# Substitutions in a minibinder against an archaeal JAB domain-containing protein

The target was a JAB domain-containing protein from Archaea.

Target sequence: MYIRKEALELILGASREIYPNEFGGMLRGTDDVIEEVLLIPGSIFGDRFASTRFDMVPIDHSIIGSVHSHPSNSFEPSGADLRYFKRLGKIHLIVRKPYGSIVDIAAYDRGGKRISLEPKNR

Starting binder sequence: RRYSDRELERIARRVLRRVRETGREVTVEERPTLRLSPRLIRFLAEEVREFGLENSAVPIRLPPFAPQ

Computed backbone of the complex, before any changes:
Amino acid sequence: MYIRKEALELILGASREIYPNEFGGMLRGTDDVIEEVLLIPGSIFGDRFASTRFDMVPIDHSIIGSVHSHPSNSFEPSGADLRYFKRLGKIHLIVRKPYGSIVDIAAYDRGGKRISLEPKNR
Amino acid sequence: RRYSDRELERIARRVLRRVRETGREVTVEERPTLRLSPRLIRFLAEEVREFGLENSAVPIRLPPFAPQ
């Protein structure tokens, strides 16, 4: 899976600025490339990503998955994260402290299996 | 172009008003030079609270991030 550099920088930067709150959003792109990140307003003030109701997001075929930050040094999905991944999209990102670069991002499929994530030149 | 705090606050307020009024995806639209800065992120967060949108899942399309 590839991620466009602008989307990568947005995820890292927004996660740092919102800390200690969790940043949360949806991913727009193609089967192979994450192109954009959409901010979900409710995720800014939640202490849990799972409290955001993504089933209220309008249906859009270009939405391929989700992203959220952890306020910790771990990007392992919780049980709640895993249940959530099953409902939304095919790709899910978790971002951990210190939100410094792509090494702080883990990508998962719908079943919670770790998958590769690489920056895309543009 | 540089944006003042007042201009960024106005942009954030307009965006969240549109989120509340339309219930559909909103784009942060302004001049092409607008960047998502730490200041703009903070104003967006403040306006989410002020507009009572803490439970909204209406997506907002953001401008490119600028770390400075």

Every structure described here, and every gain, loss or lack of change, was computed rather than measured.

## Design 1: I60V and L62M

The first design combined I60V and L62M, and it underperformed the starting binder in silico by a wide margin. Binder loop residue I60 had formed a backbone-to-backbone hydrogen bond with target L39 while resting against target L39 and P41. Nearby, binder L62 had contacted target L10 and L39.

The variant could not be placed on the target with confidence. A shorter valine and a more flexible methionine may have fitted this hydrophobic patch less well, but their effects could not be separated. The starting binder remained the running best.

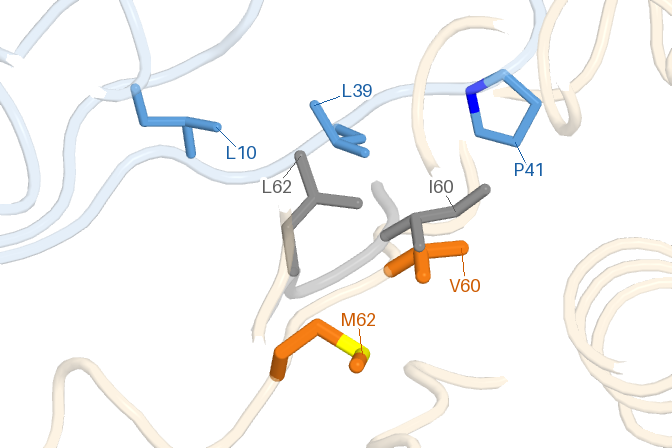
I60V and L62M with target L10, L39 and P41, showing old side chains in gray, new ones in orange and target residues in blue. Here and below, any dashes link polar atoms that lie close in one sampled model; the text goes by what most predictions agree on, which may be fewer bonds.

## Design 2: Y3F

Y3F was predicted to leave the stability of the complex about the same. Neither tyrosine nor phenylalanine at this binder loop position kept a steady contact with the target, which probably explains why removing the hydroxyl mattered little. Elsewhere, binder P59 picked up target P58, and binder F65 lost target E9. The substitution was not kept.

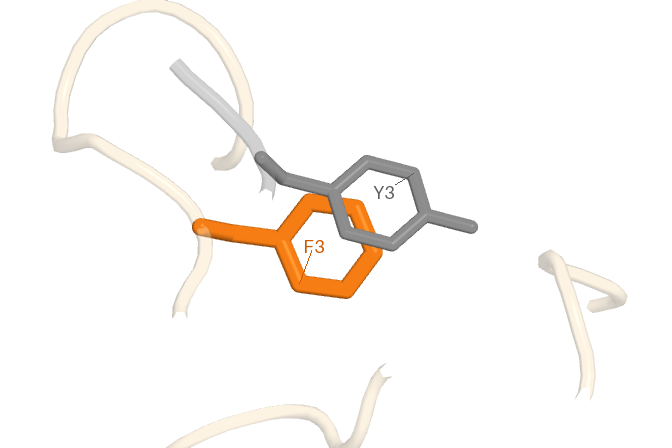
Y3F, with no target residue near enough to be drawn.

## Design 3: E25D

E25D was predicted to destabilize the complex severely. The binder's loop glutamate had formed a salt bridge with target R28 while lying near the like charge of target D60. With aspartate, no reliable binding arrangement emerged.

Aspartate keeps the charge but is one methylene shorter, so it may have reached the arginine poorly while still being repelled by target D60. E25 stayed.

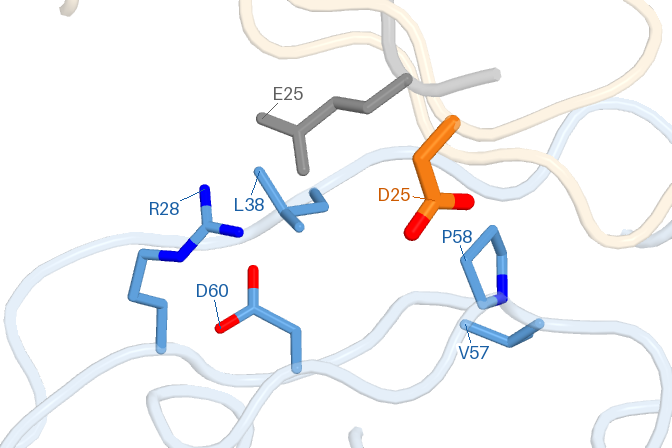
E25D laid onto the earlier design's pose, with target R28, L38, V57, P58 and D60.

## Design 4: L53I

With L53I, the design underperformed the running best in silico. Binder L53, in a loop, had only grazed target P41 and G42, and isoleucine grazed P41 alone.

More changed elsewhere. Binder A45 and A57 gained contacts with target F45 and V57, respectively, while binder E54, I60 and F65 lost their packing against target F45, L39 and E9. Branching closer to the backbone may have shifted the loop and disturbed its fit. The substitution was dropped.

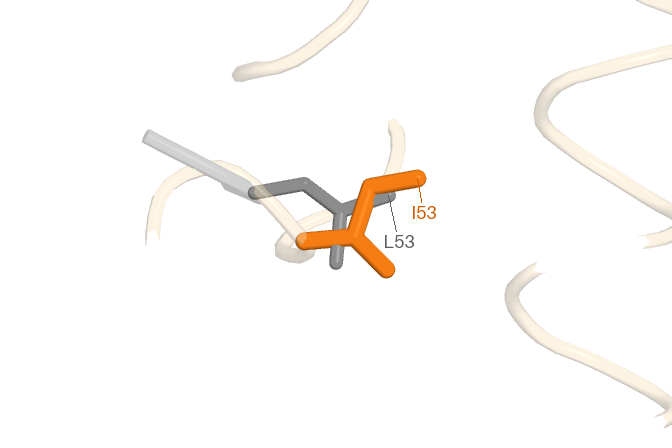
L53I, with no target residue close enough to appear.

## Design 5: E54L

The E54L design performed about as well as the running best in silico. Glutamate in this binder loop had lain against target F45, and leucine did the same. Binder I41 gained target L39 and binder P64 gained target E6, while packing was lost between binder L36 and target L10 and between binder I60 and target L39.

The aromatic ring seemed to accept either side chain, and the other shifts may have cancelled out. The running best was unchanged.

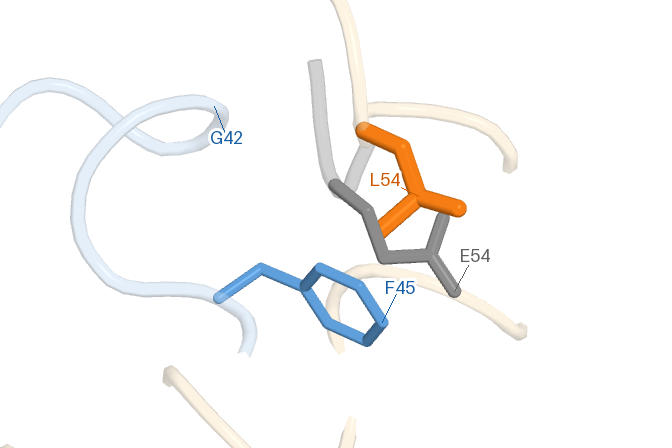
E54L beside target G42 and F45.

## Design 6: L36W and R61D

Together, L36W and R61D were predicted to destabilize the complex greatly. L36, in the binder's second helix, had touched target L10. Binder loop residue R61 had formed a salt bridge with target E36 and leaned on target L38, close to the like charge of target R28.

The variant had no dependable placement. Aspartate could have turned the attraction to target E36 into repulsion, and tryptophan could have crowded target L10, but neither was tested alone. Both were discarded.

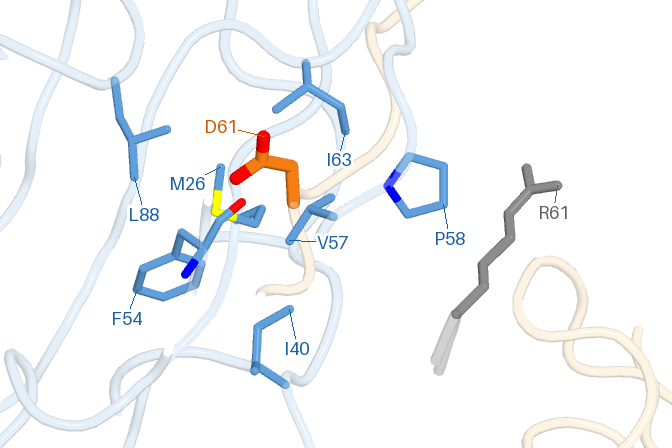
R61D laid onto the earlier design's pose, with target M26, I40, F54, V57, P58, I63 and L88.

## Design 7: I60F

I60F underperformed the running best heavily in silico. Where the binder's isoleucine had fitted against target L39 and P41, phenylalanine left the binding arrangement uncertain. Its large ring may have held the loop too far out to maintain the backbone hydrogen bond with target L39. Being hydrophobic was apparently not enough here, and I60 was retained.

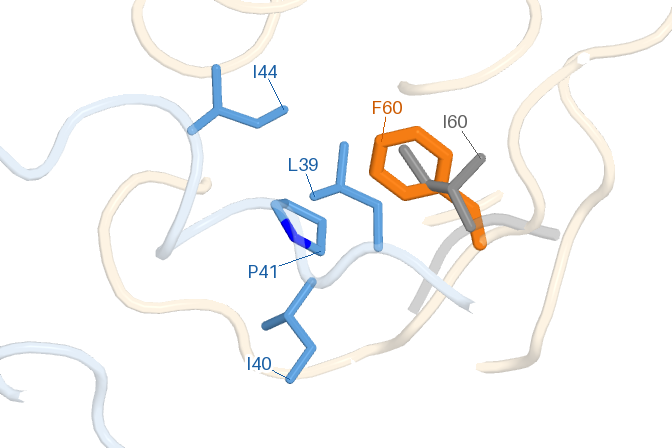
I60F with target L39, I40, P41 and I44.

## Design 8: L36E and F65Y

Pairing L36E with F65Y gave a design that far outperformed the running best in silico. Binder L36 had contacted target L10, whereas the new glutamate had no steady partner on the target. Binder loop residue F65 had covered target E9, L10 and G13. Tyrosine instead lay against target E6 and hydrogen-bonded to the backbone of target L10.

Binder L34, I41 and P59 also gained contacts with target E9, L39 and I40, respectively, and binder I41 lost target A14. The binder may have settled into a better overall fit, although this design alone could not show which substitution was responsible. Both were carried forward in the new running best.

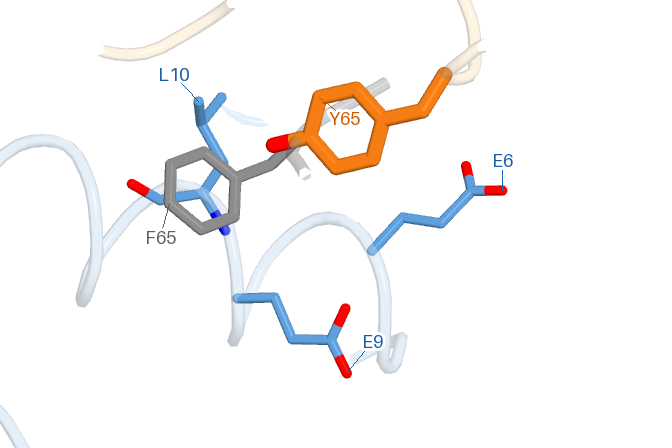
F65Y with target E6, E9 and L10, with the old binder laid onto the new pose.

## Design 9: S56V

A large destabilization of the complex was predicted for S56V. Binder loop residue S56 had nestled against target P41 and shared a backbone hydrogen bond with target G42. The valine variant could not be positioned reliably.

Such a bond requires two backbones to approach closely, and a bulkier, branched side chain may have obstructed that approach or changed the loop's shape. Serine was kept.

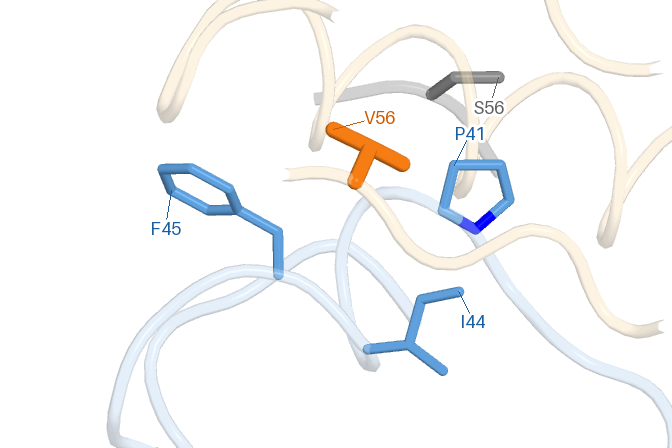
S56V laid onto the earlier design's pose, with target P41, I44 and F45.

## Design 10: V48P

V48P underperformed the running best in silico. Valine, in the binder's second helix, had contacted target P41 and F45. Proline kept target P41 but exchanged F45 for G42, and packing was also lost between binder I41 and target I18 and between binder I60 and target L39.

Giving up the aromatic contact was a plausible cost. Proline, which lacks a backbone amide hydrogen, may also have distorted the helix at this spot. The substitution was set aside.

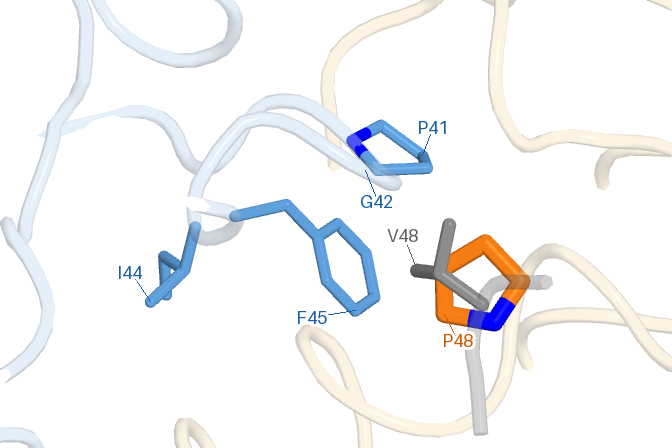
V48P with target P41, G42, I44 and F45.

## Design 11: I60P

I60P was predicted to destabilize the complex sharply. In the running best, binder I60 held target L39 through both packing and a backbone hydrogen bond. With proline, no trustworthy model of the complex emerged.

Proline cannot donate a backbone hydrogen bond and restricts the chain's geometry, either of which could have broken this pairing. Isoleucine again stayed.

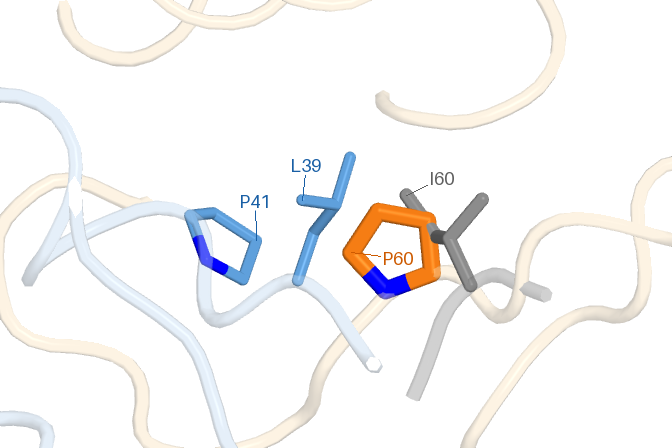
I60P beside target L39 and P41.

## Design 12: S37G

S37G was essentially neutral in silico. The serine, in the binder's second helix, had only brushed target L10, and glycine made no lasting contact. Binder I41 regained target A14, while binder L62 lost target L39. The serine side chain therefore seemed to contribute little, and the running best stood.

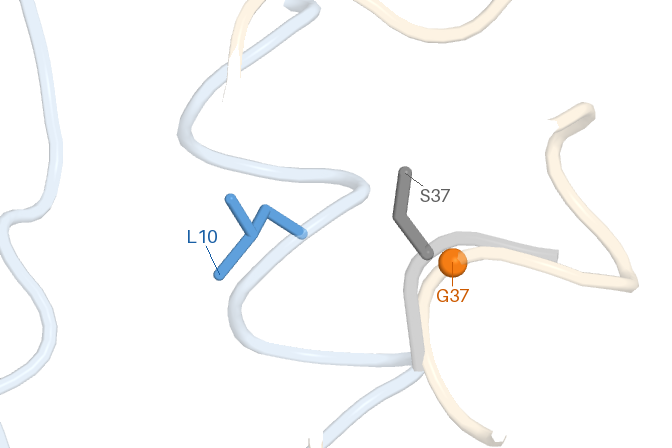
S37G near target L10.

## Design 13: L53F and R61Y

The design carrying L53F and R61Y underperformed the running best in silico. Binder F53 made fuller contact with target P41 than leucine had. Binder Y61 lay against target R28 and L38 but lacked the arginine's salt bridge to target E36.

Binder E25 also lost its salt bridge to target R28, along with its proximity to target D60, and binder V48 lost target P41. New contacts from binder P38 to target L10 and from binder I41 to target A14 apparently did not compensate. The missing charge pairs offered a likely explanation, though neither substitution was isolated. Neither was kept.

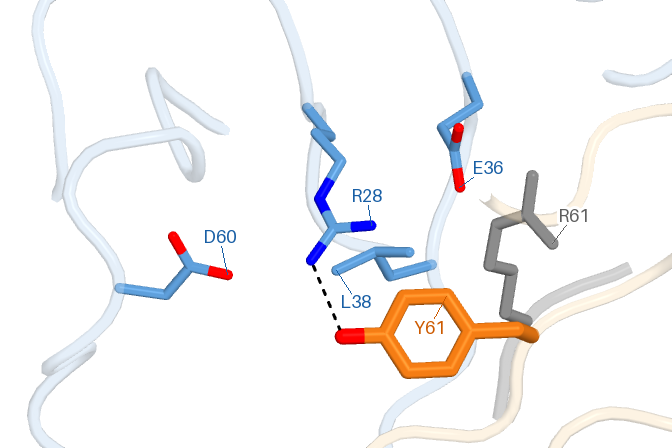
R61Y with target R28, E36, L38 and D60.

## Design 14: R49P

R49P was predicted to stabilize the complex relative to the running best. Arginine, in the binder's second helix, had hardly reached target F45, whereas proline sat against it. Binder I41 also regained target A14.

Proline's compact ring often pairs well with aromatic side chains, which may explain the gain. The contrast with V48P was instructive: proline at binder position 48 lost the contact with target F45, while at position 49 it established one. R49P joined L36E and F65Y in the running best.

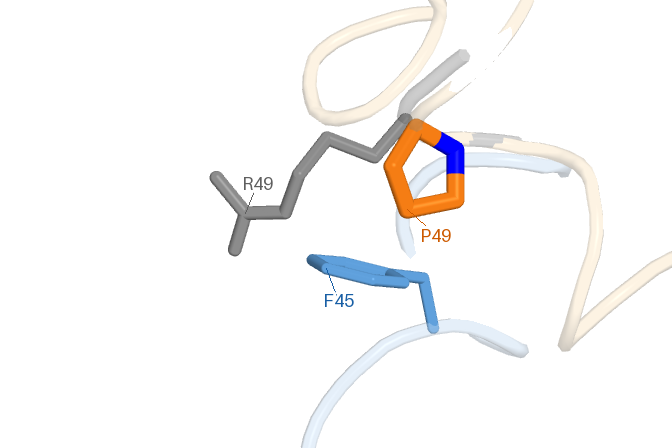
R49P beside target F45.

## Design 15: Y65F

Y65F, which restored the binder's original phenylalanine, outperformed the running best in silico. By this stage, the tyrosine's only steady contact was with target E6. Phenylalanine reached both target E6 and L10, and binder L34 also gained target L10.

Removing the hydroxyl probably let the ring sit more comfortably against the nonpolar leucine. The result also suggested that L36E had driven the gain in design 8, although R49P had since changed the background. This design became the running best.

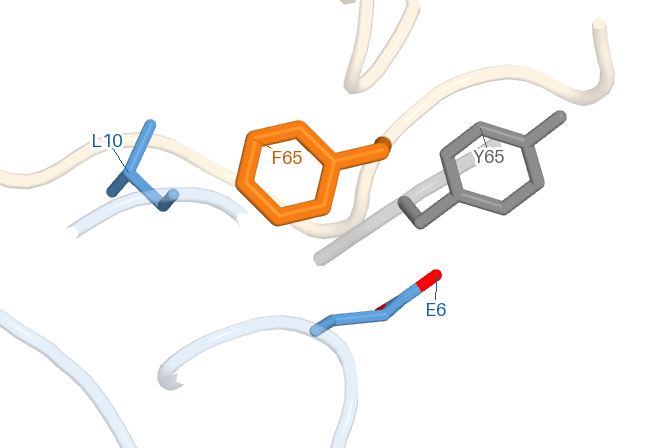
Y65F with target E6 and L10.

## Design 16: P59D

With P59D, the design underperformed the running best by a large margin in silico. Binder loop residue P59 had rested against target L38 and I40, and the aspartate variant found no well-defined place on the target. A charge is costly to bury among nonpolar side chains, and losing proline may also have loosened the loop next to binder I60. The substitution was rejected.

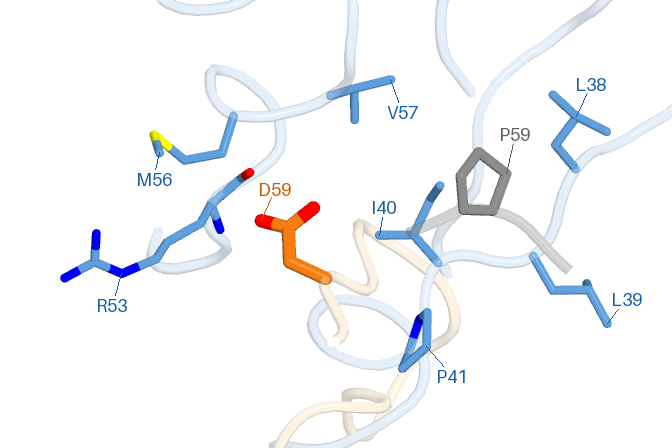
P59D laid onto the earlier design's pose, with target residues including L38, I40, R53, M56 and V57.

## The overall best design

Design 15 was the overall best, and it far outperformed the starting binder in silico, with a confidently predicted interface. Because position 65 had returned to phenylalanine, it differed from the start only by L36E and R49P.

Final binder sequence: RRYSDRELERIARRVLRRVRETGREVTVEERPTLRESPRLIRFLAEEVPEFGLENSAVPIRLPPFAPQ

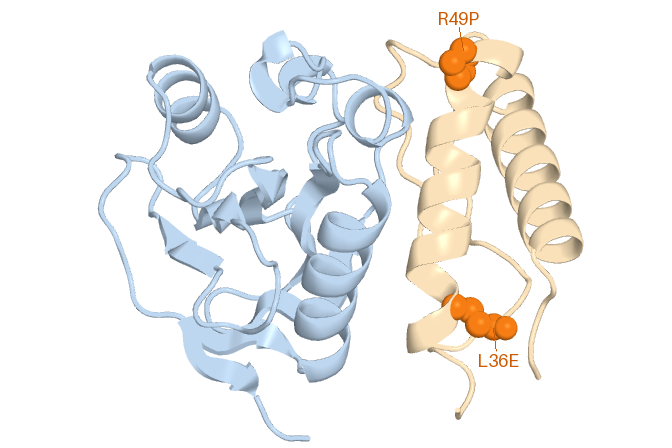
The whole final complex, with the target in pale blue, the binder in pale orange and the side chains that differ from the start as orange spheres.

## What this target wants from a binder

The predictions favored a binder loop that followed target L38 to G42 closely. Binder S56 and I60 supplied backbone hydrogen bonds to target G42 and L39, while binder P59 and L62 covered the adjoining nonpolar surface. Among the residues tried, this meant a small serine at 56, proline at 59 and isoleucine at 60.

Nonpolar packing flanked this loop. Compact binder V48 and P49 met target F45, while binder L34, I41, L62 and F65 gathered around target L10, with phenylalanine preferred to tyrosine at 65. Glutamate appeared to suit binder position 36, although no direct contact explained why. Long charged side chains completed the modelled interface, with salt bridges from binder E25, R42 and R61 to target R28, E17 and E36, respectively. Binder R42 was never varied.

The predictions argued against shortening binder E25, adding a branch next to the backbone at 53 or 56, putting aspartate at 59, placing phenylalanine at 60, or introducing proline at 48 or 60. Replacements of binder R61 and L62 were also disfavored, but were tried only alongside other substitutions. The changes at binder positions 3, 37 and 54 made little predicted difference.